Client: The target is a YdhG-like domain-containing protein from unclassified Candidatus Saccharibacteria, possibly just one domain of it: MHPLRPKVENIDEYLKLFPSDTQEKLEQIRTLIKESAPDTTETISYAIPCYKLGKKPVIYFAGYEKHVGIYPLPHNIDEAFEKELSSYVAGKGTLKFMLDQPLPIALIKKVILHKYAEAARNT

The starting binder is a nanobody, numbered sequentially along its chain: QVQLQESGGGLVQAGGSLRLSCVASGRISDDTAMVWFRQAPGKERKFVAAIFNIFTNYAESVKGRFTISRDNAKNTVHLQMNSLKPEDTAVYYCHSADLSTNEEYWGKGTQVTVSS

The two are predicted to dock like this:
Amino acid sequence: MHPLRPKVENIDEYLKLFPSDTQEKLEQIRTLIKESAPDTTETISYAIPCYKLGKKPVIYFAGYEKHVGIYPLPHNIDEAFEKELSSYVAGKGTLKFMLDQPLPIALIKKVILHKYAEAARNT
Amino acid sequence: QVQLQESGGGLVQAGGSLRLSCVASGRISDDTAMVWFRQAPGKERKFVAAIFNIFTNYAESVKGRFTISRDNAKNTVHLQMNSLKPEDTAVYYCHSADLSTNEEYWGKGTQVTVSS
Repeated sequence: MHPLRPKVENIDEYLKLFPSDTQEKLEQIRTLIKESAPDTTETISYAIPCYKLGKKPVIYFAGYEKHVGIYPLPHNIDEAFEKELSSYVAGKGTLKFMLDQPLPIALIKKVILHKYAEAARNT
Repeated sequence: QVQLQESGGGLVQAGGSLRLSCVASGRISDDTAMVWFRQAPGKERKFVAAIFNIFTNYAESVKGRFTISRDNAKNTVHLQMNSLKPEDTAVYYCHSADLSTNEEYWGKGTQVTVSS
């Protein structure tokens, strides 16, 4: 049970607002970020999980009823990488991973490393 | 092209309340965060509160006193401001950030002045 408009101060509080199977998928993403981009700081920004390098946002993720989302899409990627991502791109620029499927761990790690490298170049 | 228009600012005595509204001219997607910022004279613009879907987060300085809410039917975001203090005096800006497109829009702001 949660309030009508739950307040979220940290990622632990955010995760607790989801059913256990969704929580497990969100925790997998959180773990991958910590492993792949260890110099980043976890926080809540725009009311969702966010990892920053210094003040620069690197990656956001969010839980939904039937999927999890990663924001924003990586930029300046080659055609092969675009092809790997293509079945997970939704709408204008969301990576969408359905909860009834295992997460593509290697692909998500590749996304995290790319976005981390993007953020590091601009510091 | 989204245009944001704030309203509800004004002069109020310390301990009073105000309710700010922000109306968006275009459709706001499910991937859009709606945010209130404020800027006191001579200071940097600072985060106040955000709402994304049903989830919210608040700056520590307003936690427990301010409440952000969203009316999707009217494309409107509200900031209920209770127990106002002189340090809450600022121009309050509505901000939208579409996380999937990186499109961001700002309103022109509404003045809130809290007198002792």

Where do they meet?

Consultant: The nanobody's CDR2 lies along the target's N-terminal loop, R5 to V8, and reaches helix residues Y14 and L17. All three CDRs approach target Y46, while CDR1 and CDR3 meet target Y71 and the loop from K92 to T94. Every structure here, and every gain, loss or tie in binding, is a computed estimate rather than a measurement.

Client: Each trial alters the best design so far, the template. The first is S100Y in CDR3, where the serine rests against target Y71 and G93. What happens?

Consultant: Predicted binding is much weaker, and the variant cannot be placed reliably on the target. There are no new contacts to interpret, though a bulky ring may not fit where serine does.

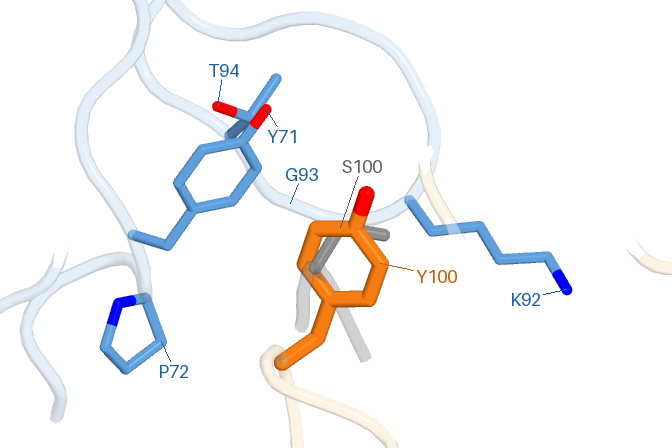
S100Y near target Y71, G93 and T94, with the old side chain gray, the new one orange and target residues blue. Dashes in these pictures mark polar contacts in a single prediction; only those that persist from model to model count as bonds in the text.

Client: What about I54V+S100G? Besides changing that serine, it shortens I54 in CDR2, which touches target P6.

Consultant: The pair weakens predicted binding. V54 only grazes target R5 and P6, and G100 only skims target Y71, P72, K92 and G93. Lost contact is a plausible cause, but neither substitution can be singled out.

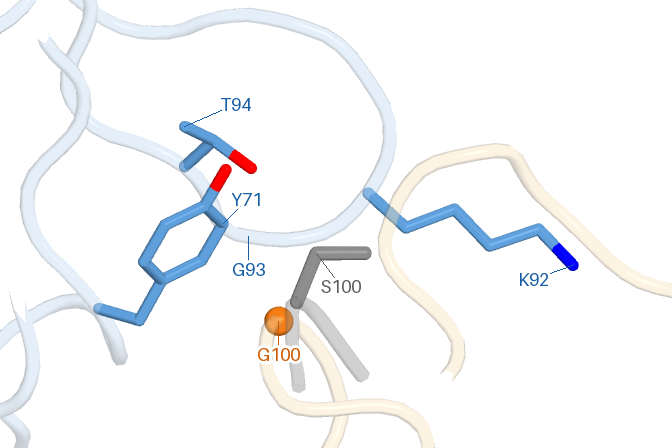
S100G with target Y71, K92, G93 and T94.

Client: In CDR2, F55 nestles against target P6, Y14, L17 and F18. How does F55Y fare?

Consultant: Binding is predicted to be weaker. The tyrosine keeps target Y14, L17 and F18 and hydrogen-bonds to the backbone of target G63, but leaves P6. The new bond may not repay the cost of putting a hydroxyl into largely nonpolar surroundings.

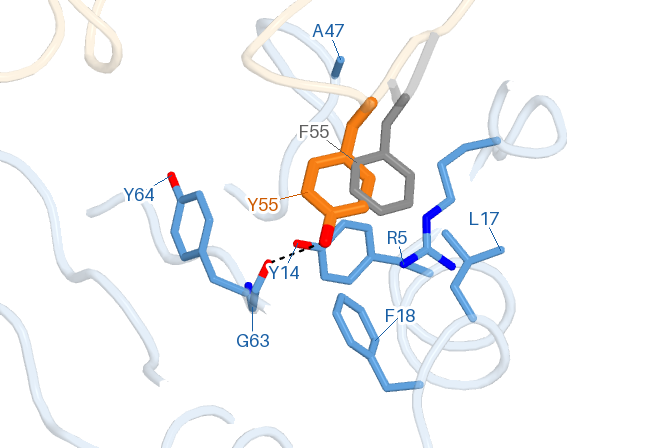
F55Y among target Y14, L17, F18 and G63.

Client: And F55R, replacing the same ring?

Consultant: That also gives weaker predicted binding. Arginine retains only target L17 and F18, and target P6 loses both its contact with binder I54 and a backbone hydrogen bond with binder T56. A flexible, charged side chain probably suits this greasy patch poorly.

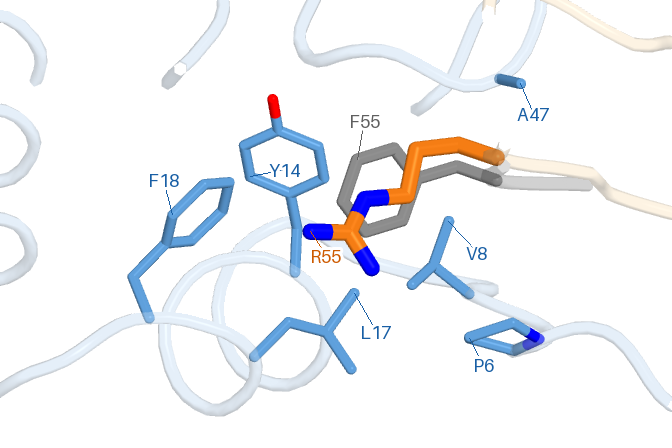
F55R among target P6, Y14, L17 and F18.

Client: Next is F52I+H95F. F52 in CDR2 leans on target I48, and H95 in CDR3 just brushes target Y46.

Consultant: Predicted binding becomes much weaker. I52 touches target A47 and I48, and F95 settles against target Y46. Elsewhere some contacts form, while binder N57 loses its hydrogen bond to the backbone of target A47. These mixed changes do not explain so large a drop or show which substitution causes it.

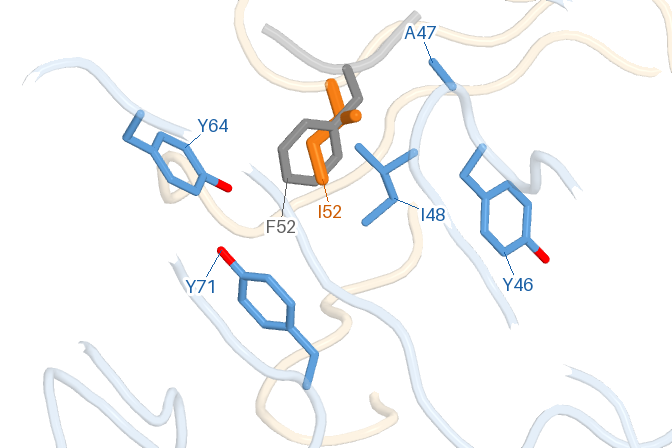
F52I beside target Y46, A47 and I48.

Client: What does F52G+T56I do? It removes the ring on target I48 and replaces a CDR2 threonine that touches target R5 and hydrogen-bonds to the backbone of P6 and V8.

Consultant: Binding is expected to be much weaker, and no dependable pose emerges. Glycine has no side chain to cover target I48, and isoleucine lacks threonine's hydroxyl for hydrogen bonding. Either could matter.

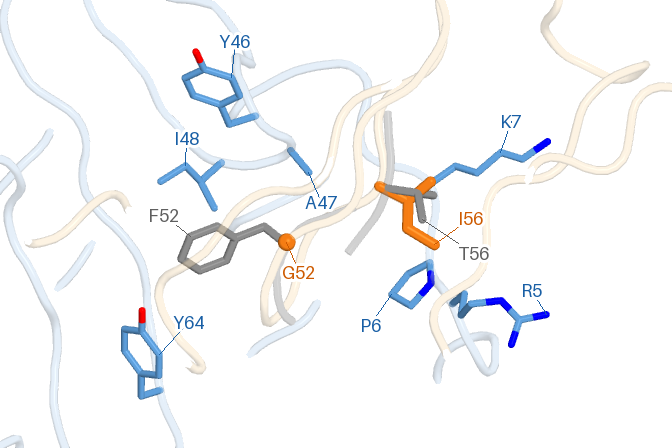
F52G+T56I laid onto the earlier design's pose, near target R5, P6, K7 and I48.

Client: In CDR1, D31 lies against target Y71 and hydrogen-bonds to target Y64, Y71 and T94. What comes of D31T?

Consultant: Predicted binding is much stronger, and this becomes the template. T31 stays against target Y71 without any of those hydrogen bonds, while the backbone of binder D30 gains one to target Y64. Partly burying a carboxylate means stripping away its water, which may have cost more than aspartate's bonds returned.

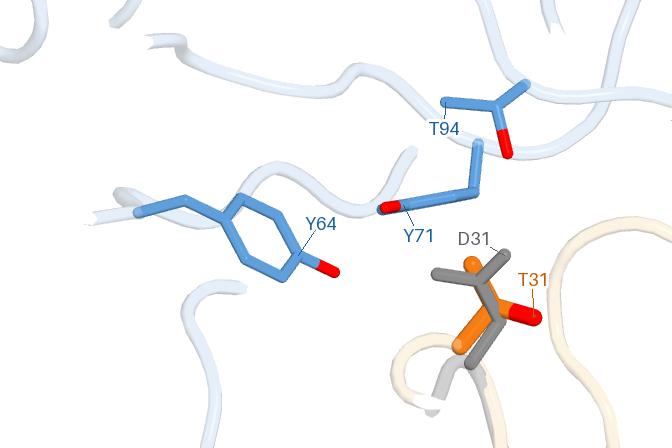
D31T beside target Y64, Y71 and T94.

Client: With T31 in place, how about L99F? This CDR3 leucine sits among target Y46, I48, Y60 and Y71.

Consultant: The prediction is weaker binding. Phenylalanine touches the same residues, and binder S100 gains backbone hydrogen bonds with target K92 and G93. However, binder T31 and S100 both leave target Y71, and binder D30 loses its bond to target Y64. The larger ring seems to displace its neighbors.

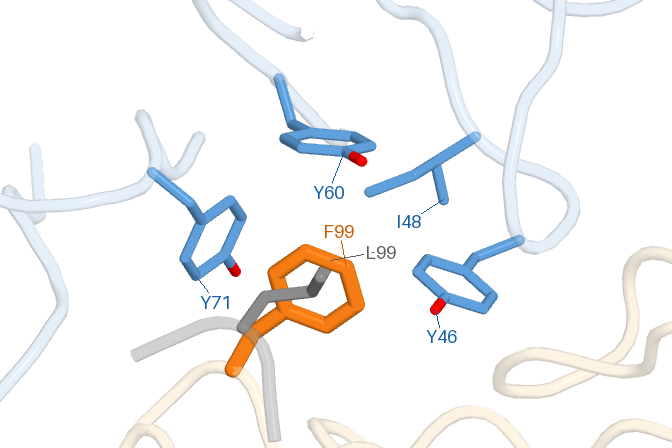
L99F among target Y46, I48, Y60 and Y71.

Client: A97, also in CDR3, touches target Y46. What does A97I change?

Consultant: Predicted binding is about the same, so the template keeps alanine. Isoleucine still meets target Y46, while framework K63 loses some contact with target E9. There appears to be room for extra bulk at binder position 97, but no reward.

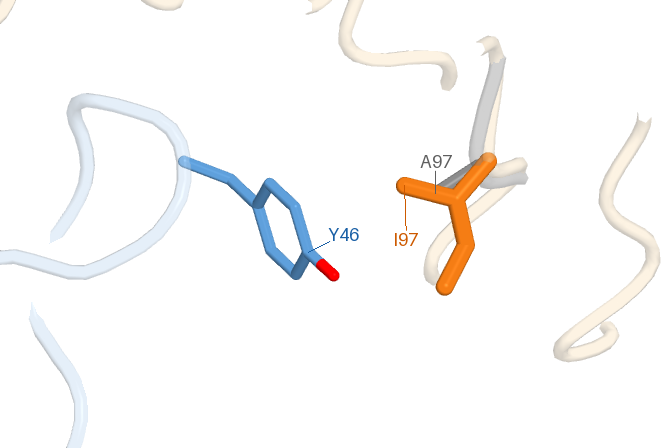
A97I next to target Y46.

Client: Now I54L+F55L, where I54 touches target P6 and F55 touches target P6, Y14, L17 and F18.

Consultant: Together they make predicted binding much weaker. L54 hardly reaches target R5 and P6, and L55 keeps target P6, Y14 and L17 but loses F18. Binder D30's bond to target Y64 disappears, and framework E60 comes near the like-charged target E9. The leucines may seat CDR2 differently, though their effects cannot be separated.

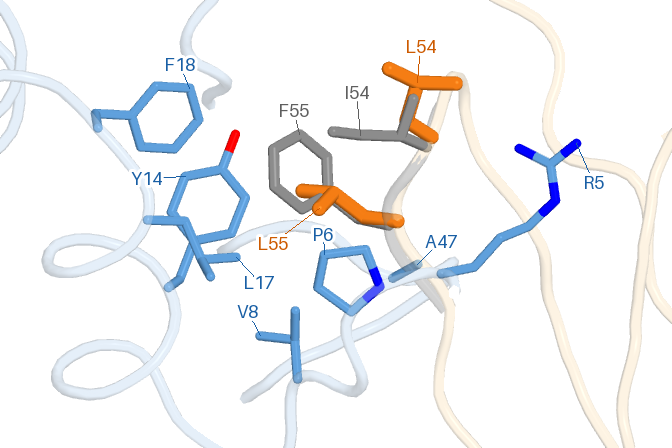
I54L+F55L near target R5, P6, Y14, L17 and F18.

Client: And F55V alone, at that same patch?

Consultant: Here predicted binding is stronger, and V55 joins T31 in the template. Valine gives up target P6 and F18, keeps Y14 and L17, and picks up V8. Its compact, nonpolar shape, branched close to the backbone, may fit this corner better than a ring or a longer chain.

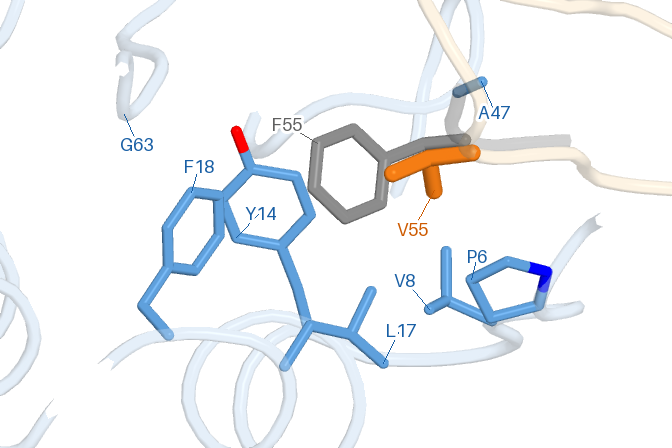
F55V among target P6, V8, Y14, L17 and F18.

Client: What about L99F+T101S in CDR3? In this template L99 touches target Y46, I48 and Y71, and T101 rests on target K92.

Consultant: Weaker binding is predicted. F99 adds target Y60 and binder H95 hydrogen-bonds to target Y46, but S101 scarcely reaches target K92, and binder T31 again leaves target Y71. This resembles L99F alone, so the serine need not be responsible.

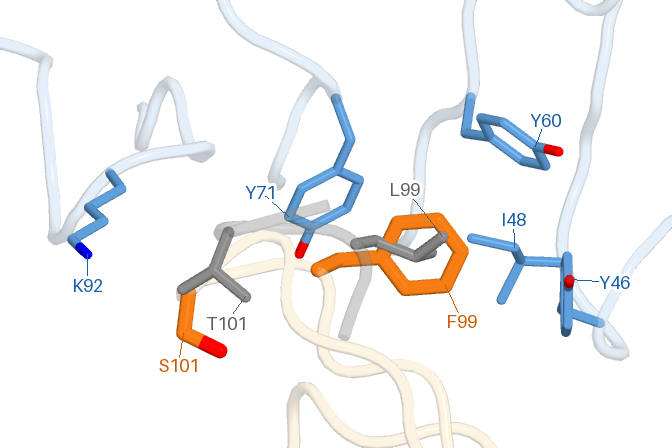
L99F+T101S with target Y46, I48, Y60, Y71 and K92.

Client: Then there is I54V+N57Q in CDR2. I54 touches target P6, while N57 lies against target I44 and A47 and hydrogen-bonds to the backbone of target V8.

Consultant: Predicted binding comes out stronger, and both substitutions enter the template. V54 has only glancing contact with target L4, R5 and P6. Q57 still lies against target I44 and A47, but now hydrogen-bonds to both their backbones instead of V8's. Glutamine's extra reach may help, although neither substitution is tested alone.

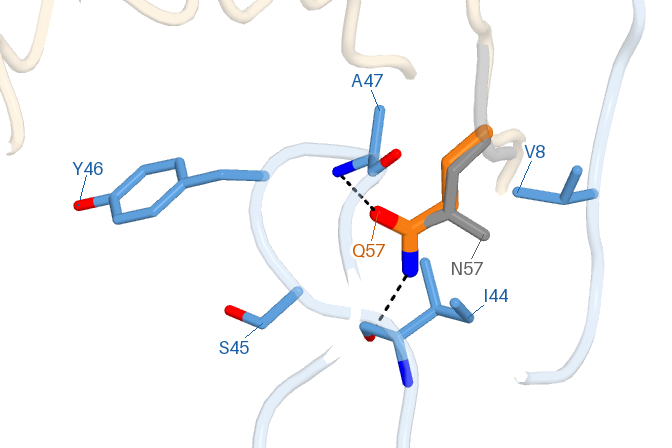
N57Q beside target V8, I44 and A47.

Client: How does F52S+A97T do? F52 now touches target I48 and Y64, and A97 touches target Y46.

Consultant: It leaves predicted binding much weaker. S52 hydrogen-bonds to target R5 and A47 and touches A47 and I48, but not Y64, while T97 makes no lasting contact. Binder V55 also leaves target L17. Trading nonpolar contact for polar groups may be costly, but the blame cannot be divided.

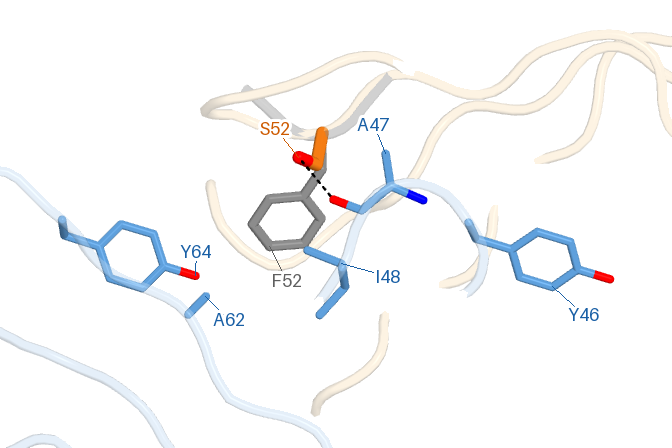
F52S near target A47, I48 and Y64.

Client: A33 in CDR1 is another residue against target Y46. What follows from A33Q?

Consultant: Much weaker predicted binding. Glutamine touches target Y46 and I48 and hydrogen-bonds to the Y46 backbone, but the nanobody shifts. Binder T31 leaves target Y71, and binder D30 and F52 lose interactions with target Y64. The long side chain probably needs more room than the original pose allows.

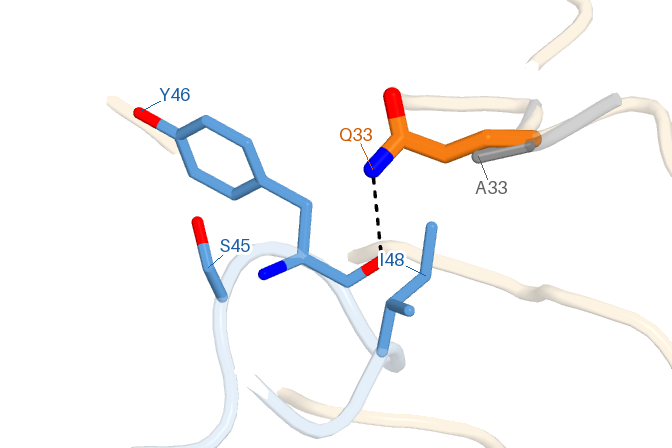
A33Q beside target S45, Y46 and I48.

Client: Consider A50S+S100N. A50 in CDR2 touches target Y46, and S100 touches target Y71 and G93.

Consultant: With both, predicted binding is much weaker. Each keeps its contacts, and N100 adds a hydrogen bond to target T94, yet binder D30 and F52 both part from target Y64. Added polarity beside Y46 or added bulk beside Y71 might unsettle the fit, but this trial cannot tell which.

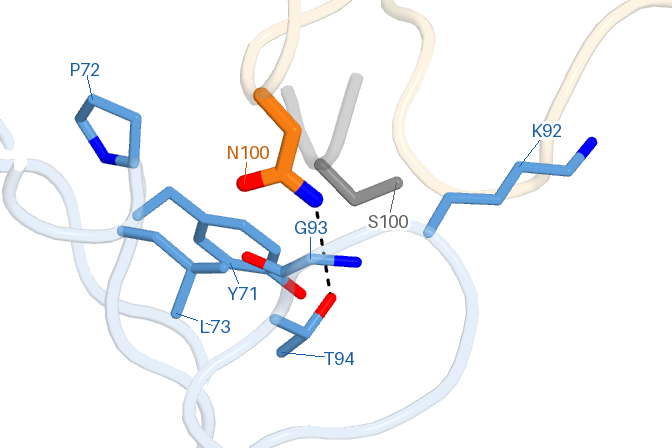
S100N near target Y71, G93 and T94.

Client: What of L99P, with the leucine against target Y46, I48, Y60 and Y71?

Consultant: Predicted binding turns weaker. Proline retains only target Y60. Its ring folds back onto the backbone, so it likely leaves the hydrophobic cluster underfilled and may also constrain CDR3.

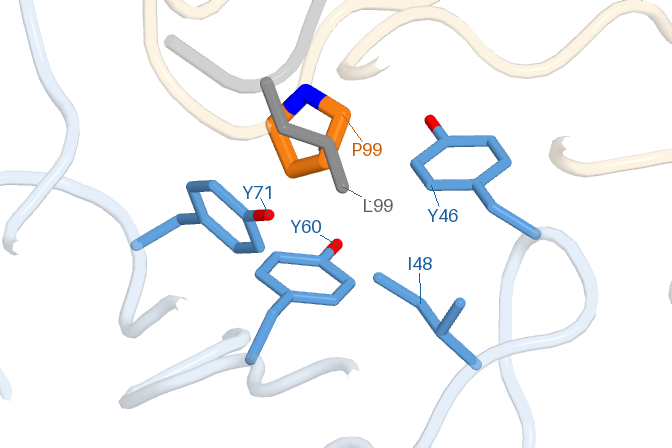
L99P with target Y46, I48, Y60 and Y71.

Client: And L99V, replacing that same leucine?

Consultant: There is essentially no change in predicted binding, so the template keeps leucine. Valine preserves the contacts with target Y46, I48, Y60 and Y71, suggesting that either branched aliphatic side chain fills the space adequately.

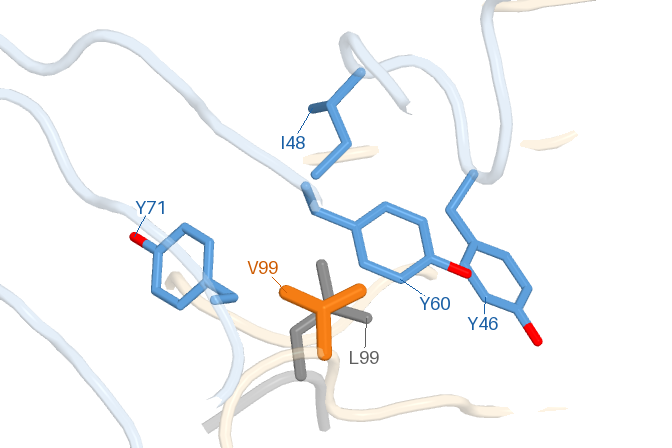
L99V with target Y46, I48, Y60 and Y71.

Client: Which design is best overall?

Consultant: The one carrying D31T+I54V+F55V+N57Q. Its modelled interface is confident, and its predicted binding is much stronger than the starting nanobody's. Its sequence is: QVQLQESGGGLVQAGGSLRLSCVASGRISDTTAMVWFRQAPGKERKFVAAIFNVVTQYAESVKGRFTISRDNAKNTVHLQMNSLKPEDTAVYYCHSADLSTNEEYWGKGTQVTVSS

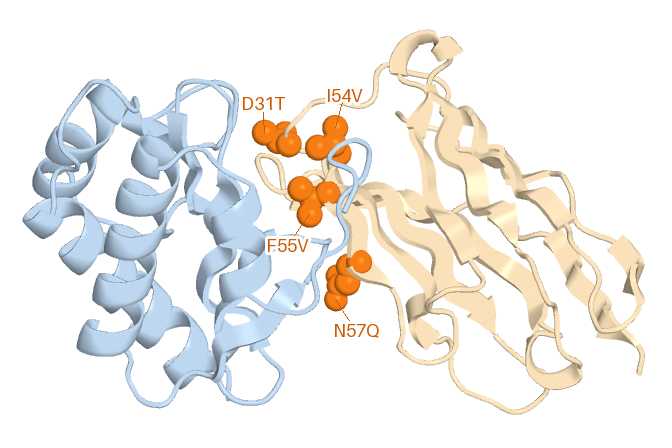
The whole final complex, with the target pale blue, the binder pale orange and side chains that differ from the start as orange spheres.

Client: So what does this target want from a binder?

Consultant: The predictions favor closely fitted, mostly nonpolar side chains. Binder A33, V35, A50, A97 and L99 surround target Y46. Position 33 seems to need a small residue, while 97 tolerates isoleucine. Position 99 suits leucine or valine, rather than phenylalanine or proline. Beside target Y71, neutral threonine is favored over aspartate at binder position 31, and serine remains the best residue tried at 100.

In CDR2, the predictions favor valine at 55 against target V8, Y14 and L17. They also favor keeping F52 on target I48 and Y64, T56 bonded to the target's N-terminal loop, and Q57 bonded to the backbone of target I44 and A47, though that evidence comes only from paired substitutions.

They argue against tyrosine or arginine at binder position 55, bulk at 33 or 100, and new hydrogen bonds that come at the expense of existing contacts around target Y64 and Y71.